# Designing an antibody Fv against mouse RNA-binding protein 12B-A

The target was mouse RNA-binding protein 12B-A (Rbm12b1), represented by a stretch that may be a single domain. The site lay mostly on loops, with a small contribution from strands, and was rich in charged and polar side chains.

Target sequence: FYVHLKNLSLNTNKRDLRNLFRDTDLTNDQIKFVYKDERRTRYAFVMFKNQKDYNTALGLHKTVLQYRPVLIDPVSR

Starting antibody Fv: VH: QVQLVQSGAEVKKPGASVKVSCKGSGYTFTDYYMHWVRQAPGQRLEWIGEINPYSGDTKYNQKFKGRVTLTVDISASTAYMELSSLRSEDTAVYYCARDEGYYEAFDIWGQGTLVTVSS VL: DVVMTQSPLSLPVTPGEPASISCRSSQSLVYSEGYTYLSWYLQKPGQSPQLLIYKVSNRDSGVPDRFSGSGSGTDFTLKISRVEAEDVGVYYCMQGTHWPYTFGQGTKVEIK

All complexes described here were modeled, and the binding outcomes were predicted from them rather than measured. Binder residues carry the label VH or VL, and unlabeled residues belong to the target. Numbering is sequential along each chain. A script chose the mutations, applying each set to the running best, beginning with a design that had no reliable binding pose.

## VH E100Y and VH E104D

The first mutant changed two glutamates in CDR-H3, one to tyrosine and one to aspartate. Without a dependable starting pose, neither had known contacts. With both mutations introduced, the predicted verdict for binding was improvement, and this mutant became the running best.

VH Tyr100 hydrogen-bonded to Arg68 and, through its backbone, to Arg42, while VH Asp104 formed a salt bridge with Arg39. Aspartate holds its charge closer to the backbone than glutamate does, which may have suited Arg39, but either mutation could have produced the gain.

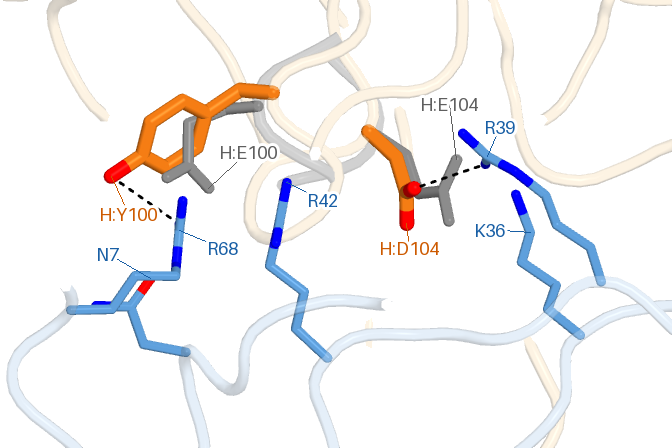
VH E100Y and VH E104D, with old side chains in gray, new ones in orange, and target Asn7, Lys36, Arg39, Arg42 and Arg68 in blue. Throughout, dashed lines are the polar contacts of just the one model drawn; the text goes by what most predictions agree on, which may be fewer bonds.

## VH Y100E and VL S39N

VH Tyr100, the partner of Arg42 and Arg68, went back to glutamate. VL Ser39 in CDR-L1, which had no stable target contact, became asparagine. This variant was predicted to bind less strongly than the running best and was dropped.

It could not be placed reliably on the target, so there were no new contacts to interpret.

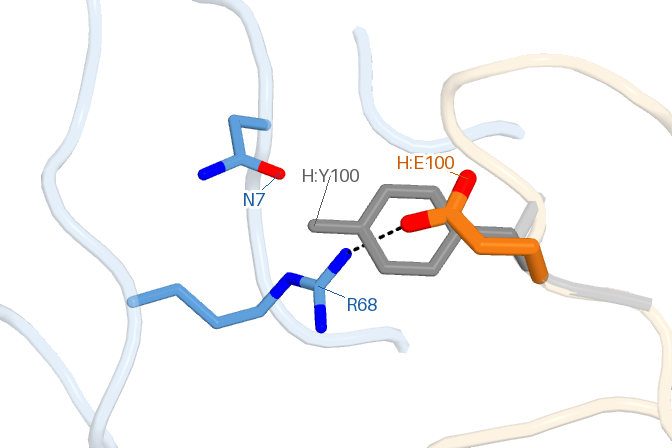
VH Y100E with target Asn7 and Arg68.

## VH Y100E and VL S39Y

The same reversal of the arginine-binding VH Tyr100 came next with a tyrosine in place of the noncontacting VL Ser39. The binder's modeled hold on the target was weaker, and the running best stood.

Again the pose was uncertain. A larger residue at VL position 39 might have disturbed the neighboring loops, although neither replacement was tested alone.

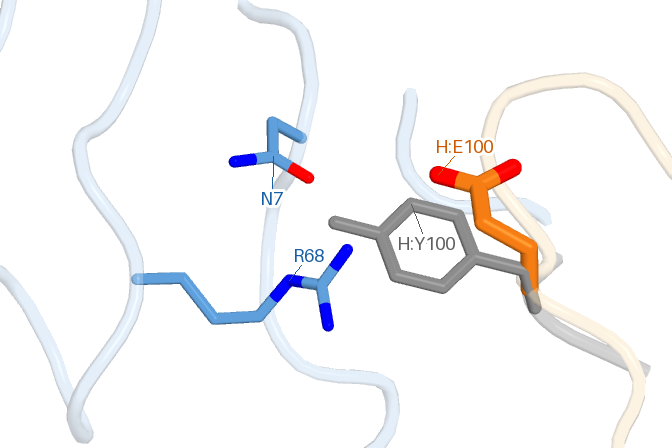
VH Y100E beside target Asn7 and Arg68.

## VH Y100D

Here the only change was to VH Tyr100, which exchanged its ring for a short acidic side chain next to its partners Arg42 and Arg68. By prediction, the mutation probably impaired binding slightly, and it was not kept.

VH Asp100 preserved the backbone hydrogen bond to Arg42, and VH Tyr102 gained packing against that arginine. The bond to Arg68 disappeared, plausibly because aspartate was too short to reach it.

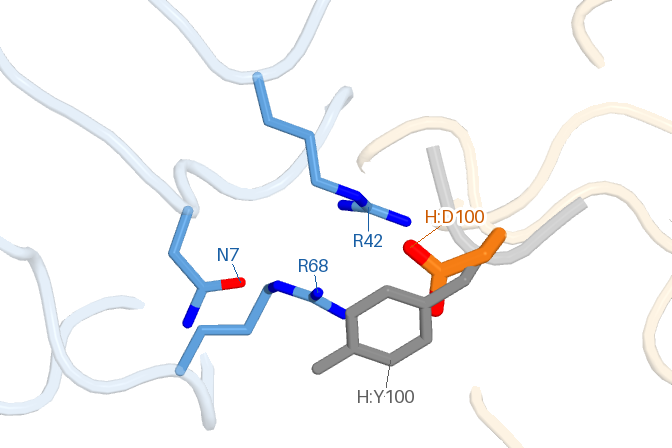
VH Y100D with target Asn7, Arg42 and Arg68.

## VH D57R and VH Y100E

VH Asp57 in CDR-H2, which had no lasting contact, became arginine, while glutamate again replaced VH Tyr100 beside Arg42 and Arg68. The computed verdict was a slight impairment, leaving the running best in place.

VH Glu100 kept the backbone bond to Arg42 and formed a salt bridge with Arg68, but VH Arg57 found no partner. Elsewhere, VL Tyr35 lost its packing against Tyr43 and VL Tyr101 its hydrogen bond to Arg39. Those losses may have outweighed the new salt bridge.

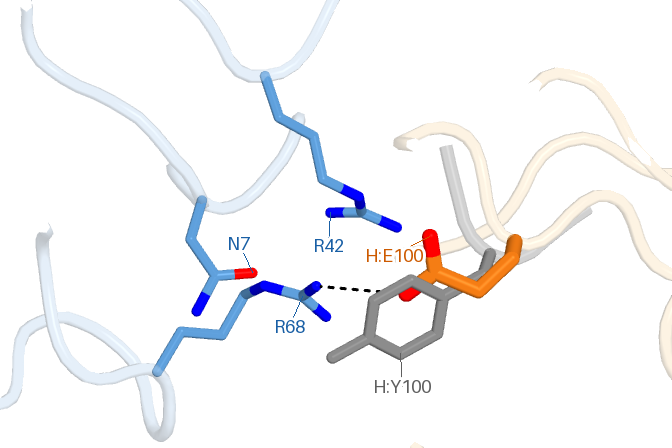
VH Y100E near target Asn7, Arg42 and Arg68.

## VH Y100E and VL Y35N

This mutant paired the same change to VH Tyr100 with asparagine in place of VL Tyr35, a CDR-L1 residue that rested against Tyr43. It was predicted to bind about as strongly as the running best and was not adopted.

VH Glu100 again engaged Arg42 and Arg68, while VL Asn35 made no stable contact. Hydrogen bonds from VL Lys55 to Tyr43 and from VL Tyr101 to Arg39 were lost, and VH Asp104 gained packing against Lys36. The even result suggested that the contacts with Tyr43 were dispensable.

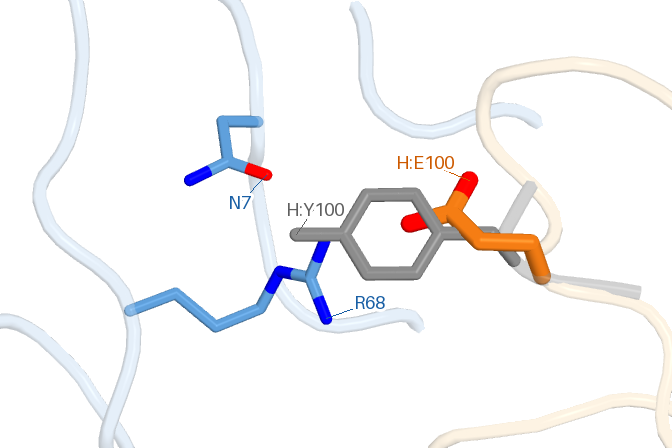
VH Y100E alongside target Asn7 and Arg68.

## VH D57Y, VL Y35N and VL K55G

The noncontacting VH Asp57 became tyrosine. VL Tyr35, which packed against Tyr43, became asparagine, and VL Lys55 in CDR-L2, which hydrogen-bonded to it, became glycine. The binder's predicted hold was stronger, and all three mutations entered the running best.

VH Tyr57 lay against Glu38, whereas neither new VL residue held a steady contact. VH Lys59 lost its hydrogen bond to the Asp37 backbone, and VH Tyr100 lost its bonds to Arg42 and Arg68. A neutral ring may have been a better neighbor for Glu38 than another acid, but its contribution was not isolated.

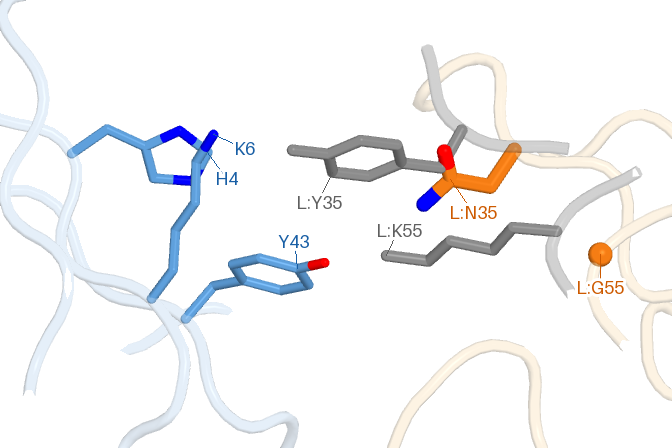
VL Y35N and VL K55G with target His4, Lys6 and Tyr43.

## VL G96Q

VL Gly96 in CDR-L3 hydrogen-bonded to Lys36 through its backbone. Replacing it with glutamine probably impaired binding, according to the prediction, so glycine stayed.

The backbone bond survived, but the interface shifted. VH Asp104 lost its salt bridge to Lys36, VL Tyr31 its bond to the Asp37 backbone, and VH Tyr32 its bond to Arg68. New contacts from VH Tyr33 to Arg40 and from VH Tyr102 to Tyr43 and Leu71 apparently did not compensate. The added side chain may have crowded the space around Lys36.

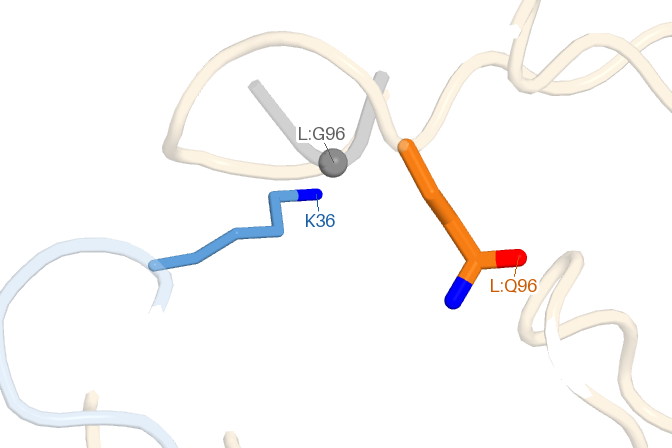
VL G96Q with target Lys36.

## VH Y100Q

VH Tyr100, which by now only grazed Arg42, was changed to glutamine. The predicted verdict was essentially no change, and tyrosine was retained.

VH Gln100 made a backbone hydrogen bond to Arg42, while VL Trp99 lost its bond to Asp37 and its packing against Arg39. In this background, the aromatic ring seemed unnecessary.

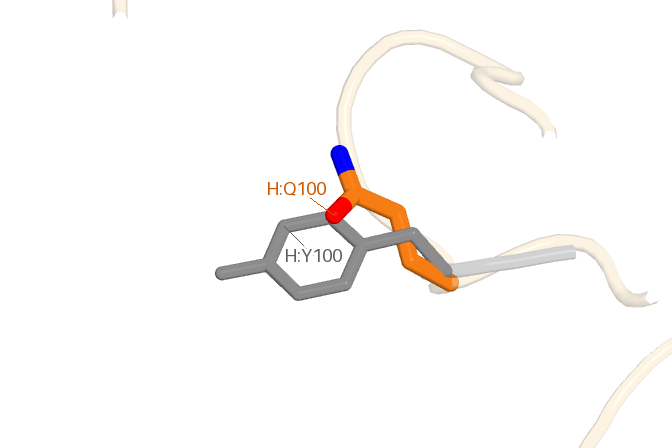
Close-up of VH Y100Q, with no target residue near enough to be drawn.

## VL E33D

VL Glu33 in CDR-L1 had no persistent contact and was shortened to aspartate. The variant was expected to bind about as strongly as the running best, which remained in place.

VL Asp33 also lacked a partner, and VH Tyr102 stopped packing against Asn7. Keeping the same charge at a noncontacting position presumably left little to change.

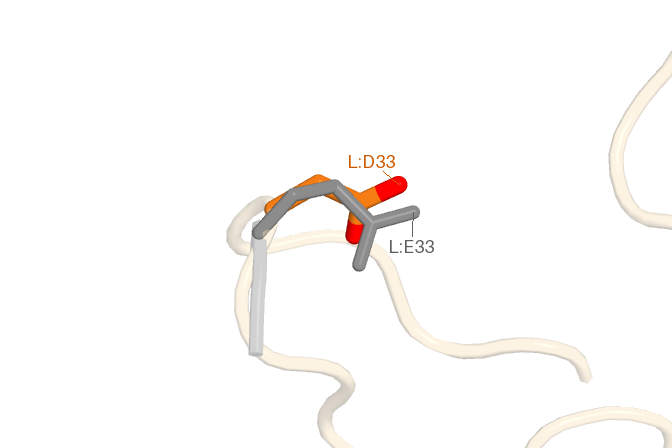
Close-up of VL E33D, with no target residue within drawing range.

## VL Y31W

Tryptophan replaced VL Tyr31 in CDR-L1, which packed against Lys36 and hydrogen-bonded to both the backbone and side chain of Asp37. The binder's computed hold was weaker, and the mutation was discarded.

VL Trp31 spread across Val34, Tyr35 and Lys36 of the target but made no bond to Asp37. VH Asp31 traded contacts with Ser9, Leu10 and Arg42 for a bond to Asn11, while VH Tyr102 reached Lys6 and VL Glu33 reached His4. Broader packing seemed a poor substitute for tyrosine's well-placed hydrogen bonds.

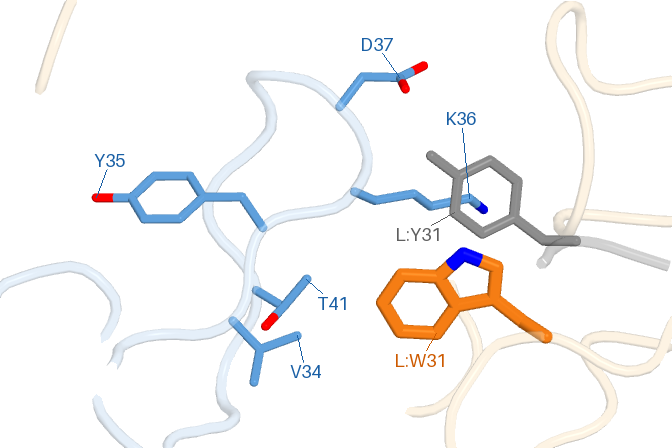
VL Y31W with target Val34, Tyr35, Lys36, Asp37 and Thr41.

## VH Y54S

VH Tyr54 in CDR-H2 leaned against Asn11 and was cut back to serine. In the modeled complex this probably improved binding, and the mutant became the running best.

VH Ser54 only brushed Leu10 and Asn11, and VL Trp99 lost its contacts with Asp37 and Arg39. The contacts did not explain the gain, though removing a bulky ring could have eased the fit.

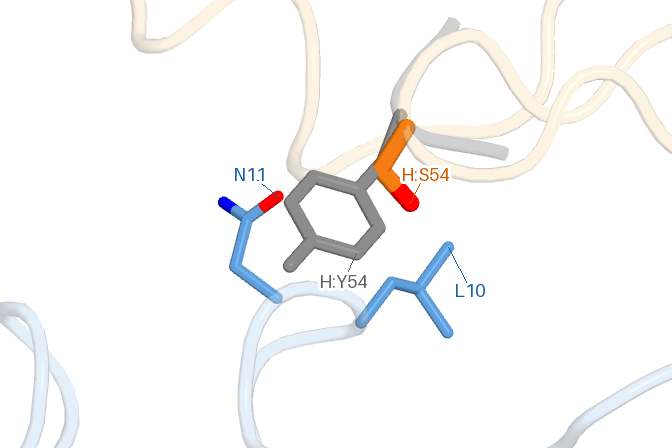
VH Y54S with target Leu10 and Asn11.

## VH E50Q and VL Y31K

VH Glu50 in CDR-H2, which packed against Arg39 and formed a salt bridge with it, became glutamine. VL Tyr31, in contact with Lys36 and the Asp37 backbone, became lysine. The predicted verdict was a large impairment, and both mutations were rejected.

No trustworthy pose remained. Removing a negative charge beside Arg39 and adding a positive one beside Lys36 could each have hurt, and their effects could not be separated.

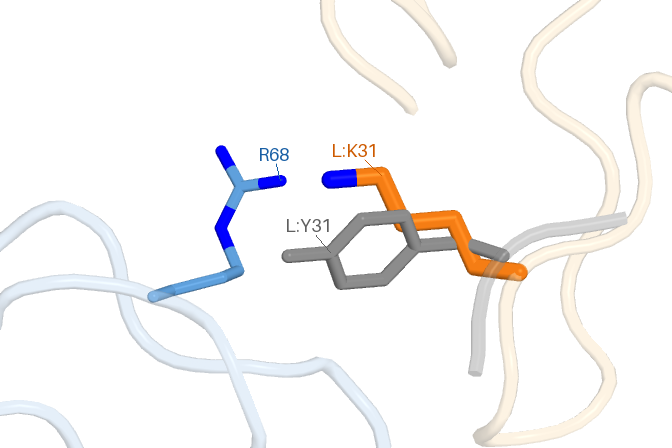
VL Y31K with target Arg68, showing the old binder laid onto the new pose.

## VH Y57W and VL G34D

VH Tyr57, now resting against Glu38 and Arg39, became tryptophan, and the noncontacting VL Gly34 in CDR-L1 became aspartate. Predicted binding was about as strong as in the running best, so neither was carried forward.

VH Trp57 covered the same residues, and VL Asp34 had no stable partner. Packing appeared between VH Tyr33 and Arg40, VH Ser54 and Asn11, and VL Trp99 and Asp37. Hydrogen bonds from VH Tyr32 to Arg68 and from VH Tyr102 to Asn7 vanished. Either aromatic residue appeared serviceable at VH position 57.

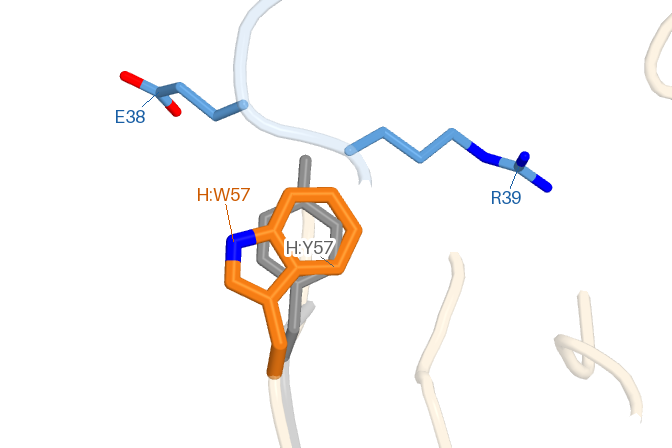
VH Y57W with target Glu38 and Arg39.

## VH Y100E, VL E33Y and VL G55K

VH Tyr100, in slight contact with Arg42, became glutamate. VL Glu33 and VL Gly55, neither steadily touching the target, became tyrosine and lysine. The binder's predicted hold was weaker, and the running best was kept.

VH Glu100 made its backbone bond to Arg42 and salt bridge to Arg68, and VL Tyr33 packed against Phe45. VL Lys55 found no partner, and VH Tyr102 lost its bond to Asn7. These changes gave no clear explanation for the decline.

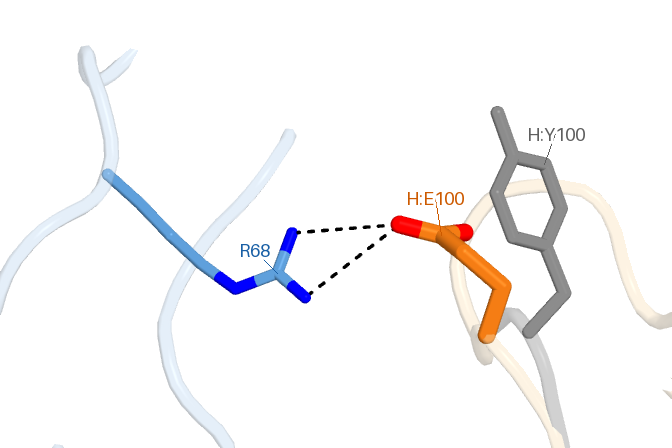
VH Y100E with target Arg68.

## The overall best design

The best design was the one completed by VH Y54S, which also carried VH D57Y, VH E100Y, VH E104D, VL Y35N and VL K55G. It was predicted to bind far better than the start, with moderate confidence in the modeled interface.

Final sequence: VH: QVQLVQSGAEVKKPGASVKVSCKGSGYTFTDYYMHWVRQAPGQRLEWIGEINPSSGYTKYNQKFKGRVTLTVDISASTAYMELSSLRSEDTAVYYCARDYGYYDAFDIWGQGTLVTVSS VL: DVVMTQSPLSLPVTPGEPASISCRSSQSLVYSEGNTYLSWYLQKPGQSPQLLIYGVSNRDSGVPDRFSGSGSGTDFTLKISRVEAEDVGVYYCMQGTHWPYTFGQGTKVEIK

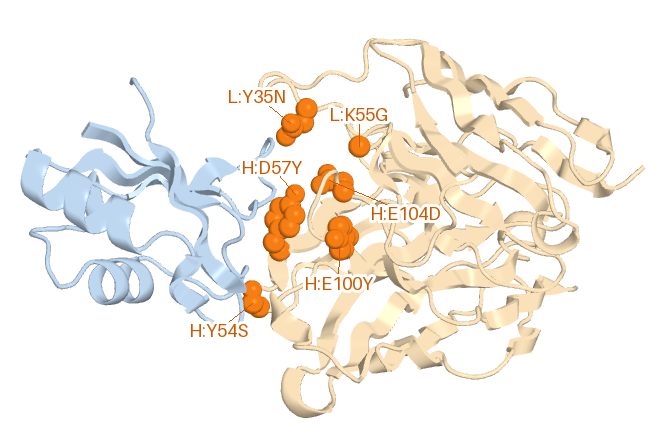
The whole final complex, with the target in pale blue, the binder in pale orange and side chains that differ from the start as orange spheres.

## What this target wants from a binder

The predictions favored acids and aromatic rings around the target loop from Lys36 to Arg40. Arg39 formed salt bridges with VH Glu50, VH Asp99 and VH Asp104, took hydrogen bonds from VH His35 and VL Tyr101, and packed against VH Tyr33 and VH Tyr57. Lys36 was held by VH Asp104, VL Tyr31, VL Tyr37 and the backbone of VL Gly96. A further patch centered on VH Asp31, which paired with Arg42 and Arg68 and hydrogen-bonded to Ser9 and Leu10.

For side chains, the predictions preferred tyrosine at VL position 31, glycine over glutamine at VL position 96, and serine over tyrosine at VH position 54. They accepted tyrosine or tryptophan at VH position 57, and tyrosine or glutamine at VH position 100, where no mutant with an acid beat the running best.

They argued against extra bulk near Lys36 and, less certainly because the mutations came in pairs, against enlarging VL Ser39 or making the surface facing Lys36 and Arg39 more positive. An added salt bridge or broader packing did not by itself mean better predicted binding.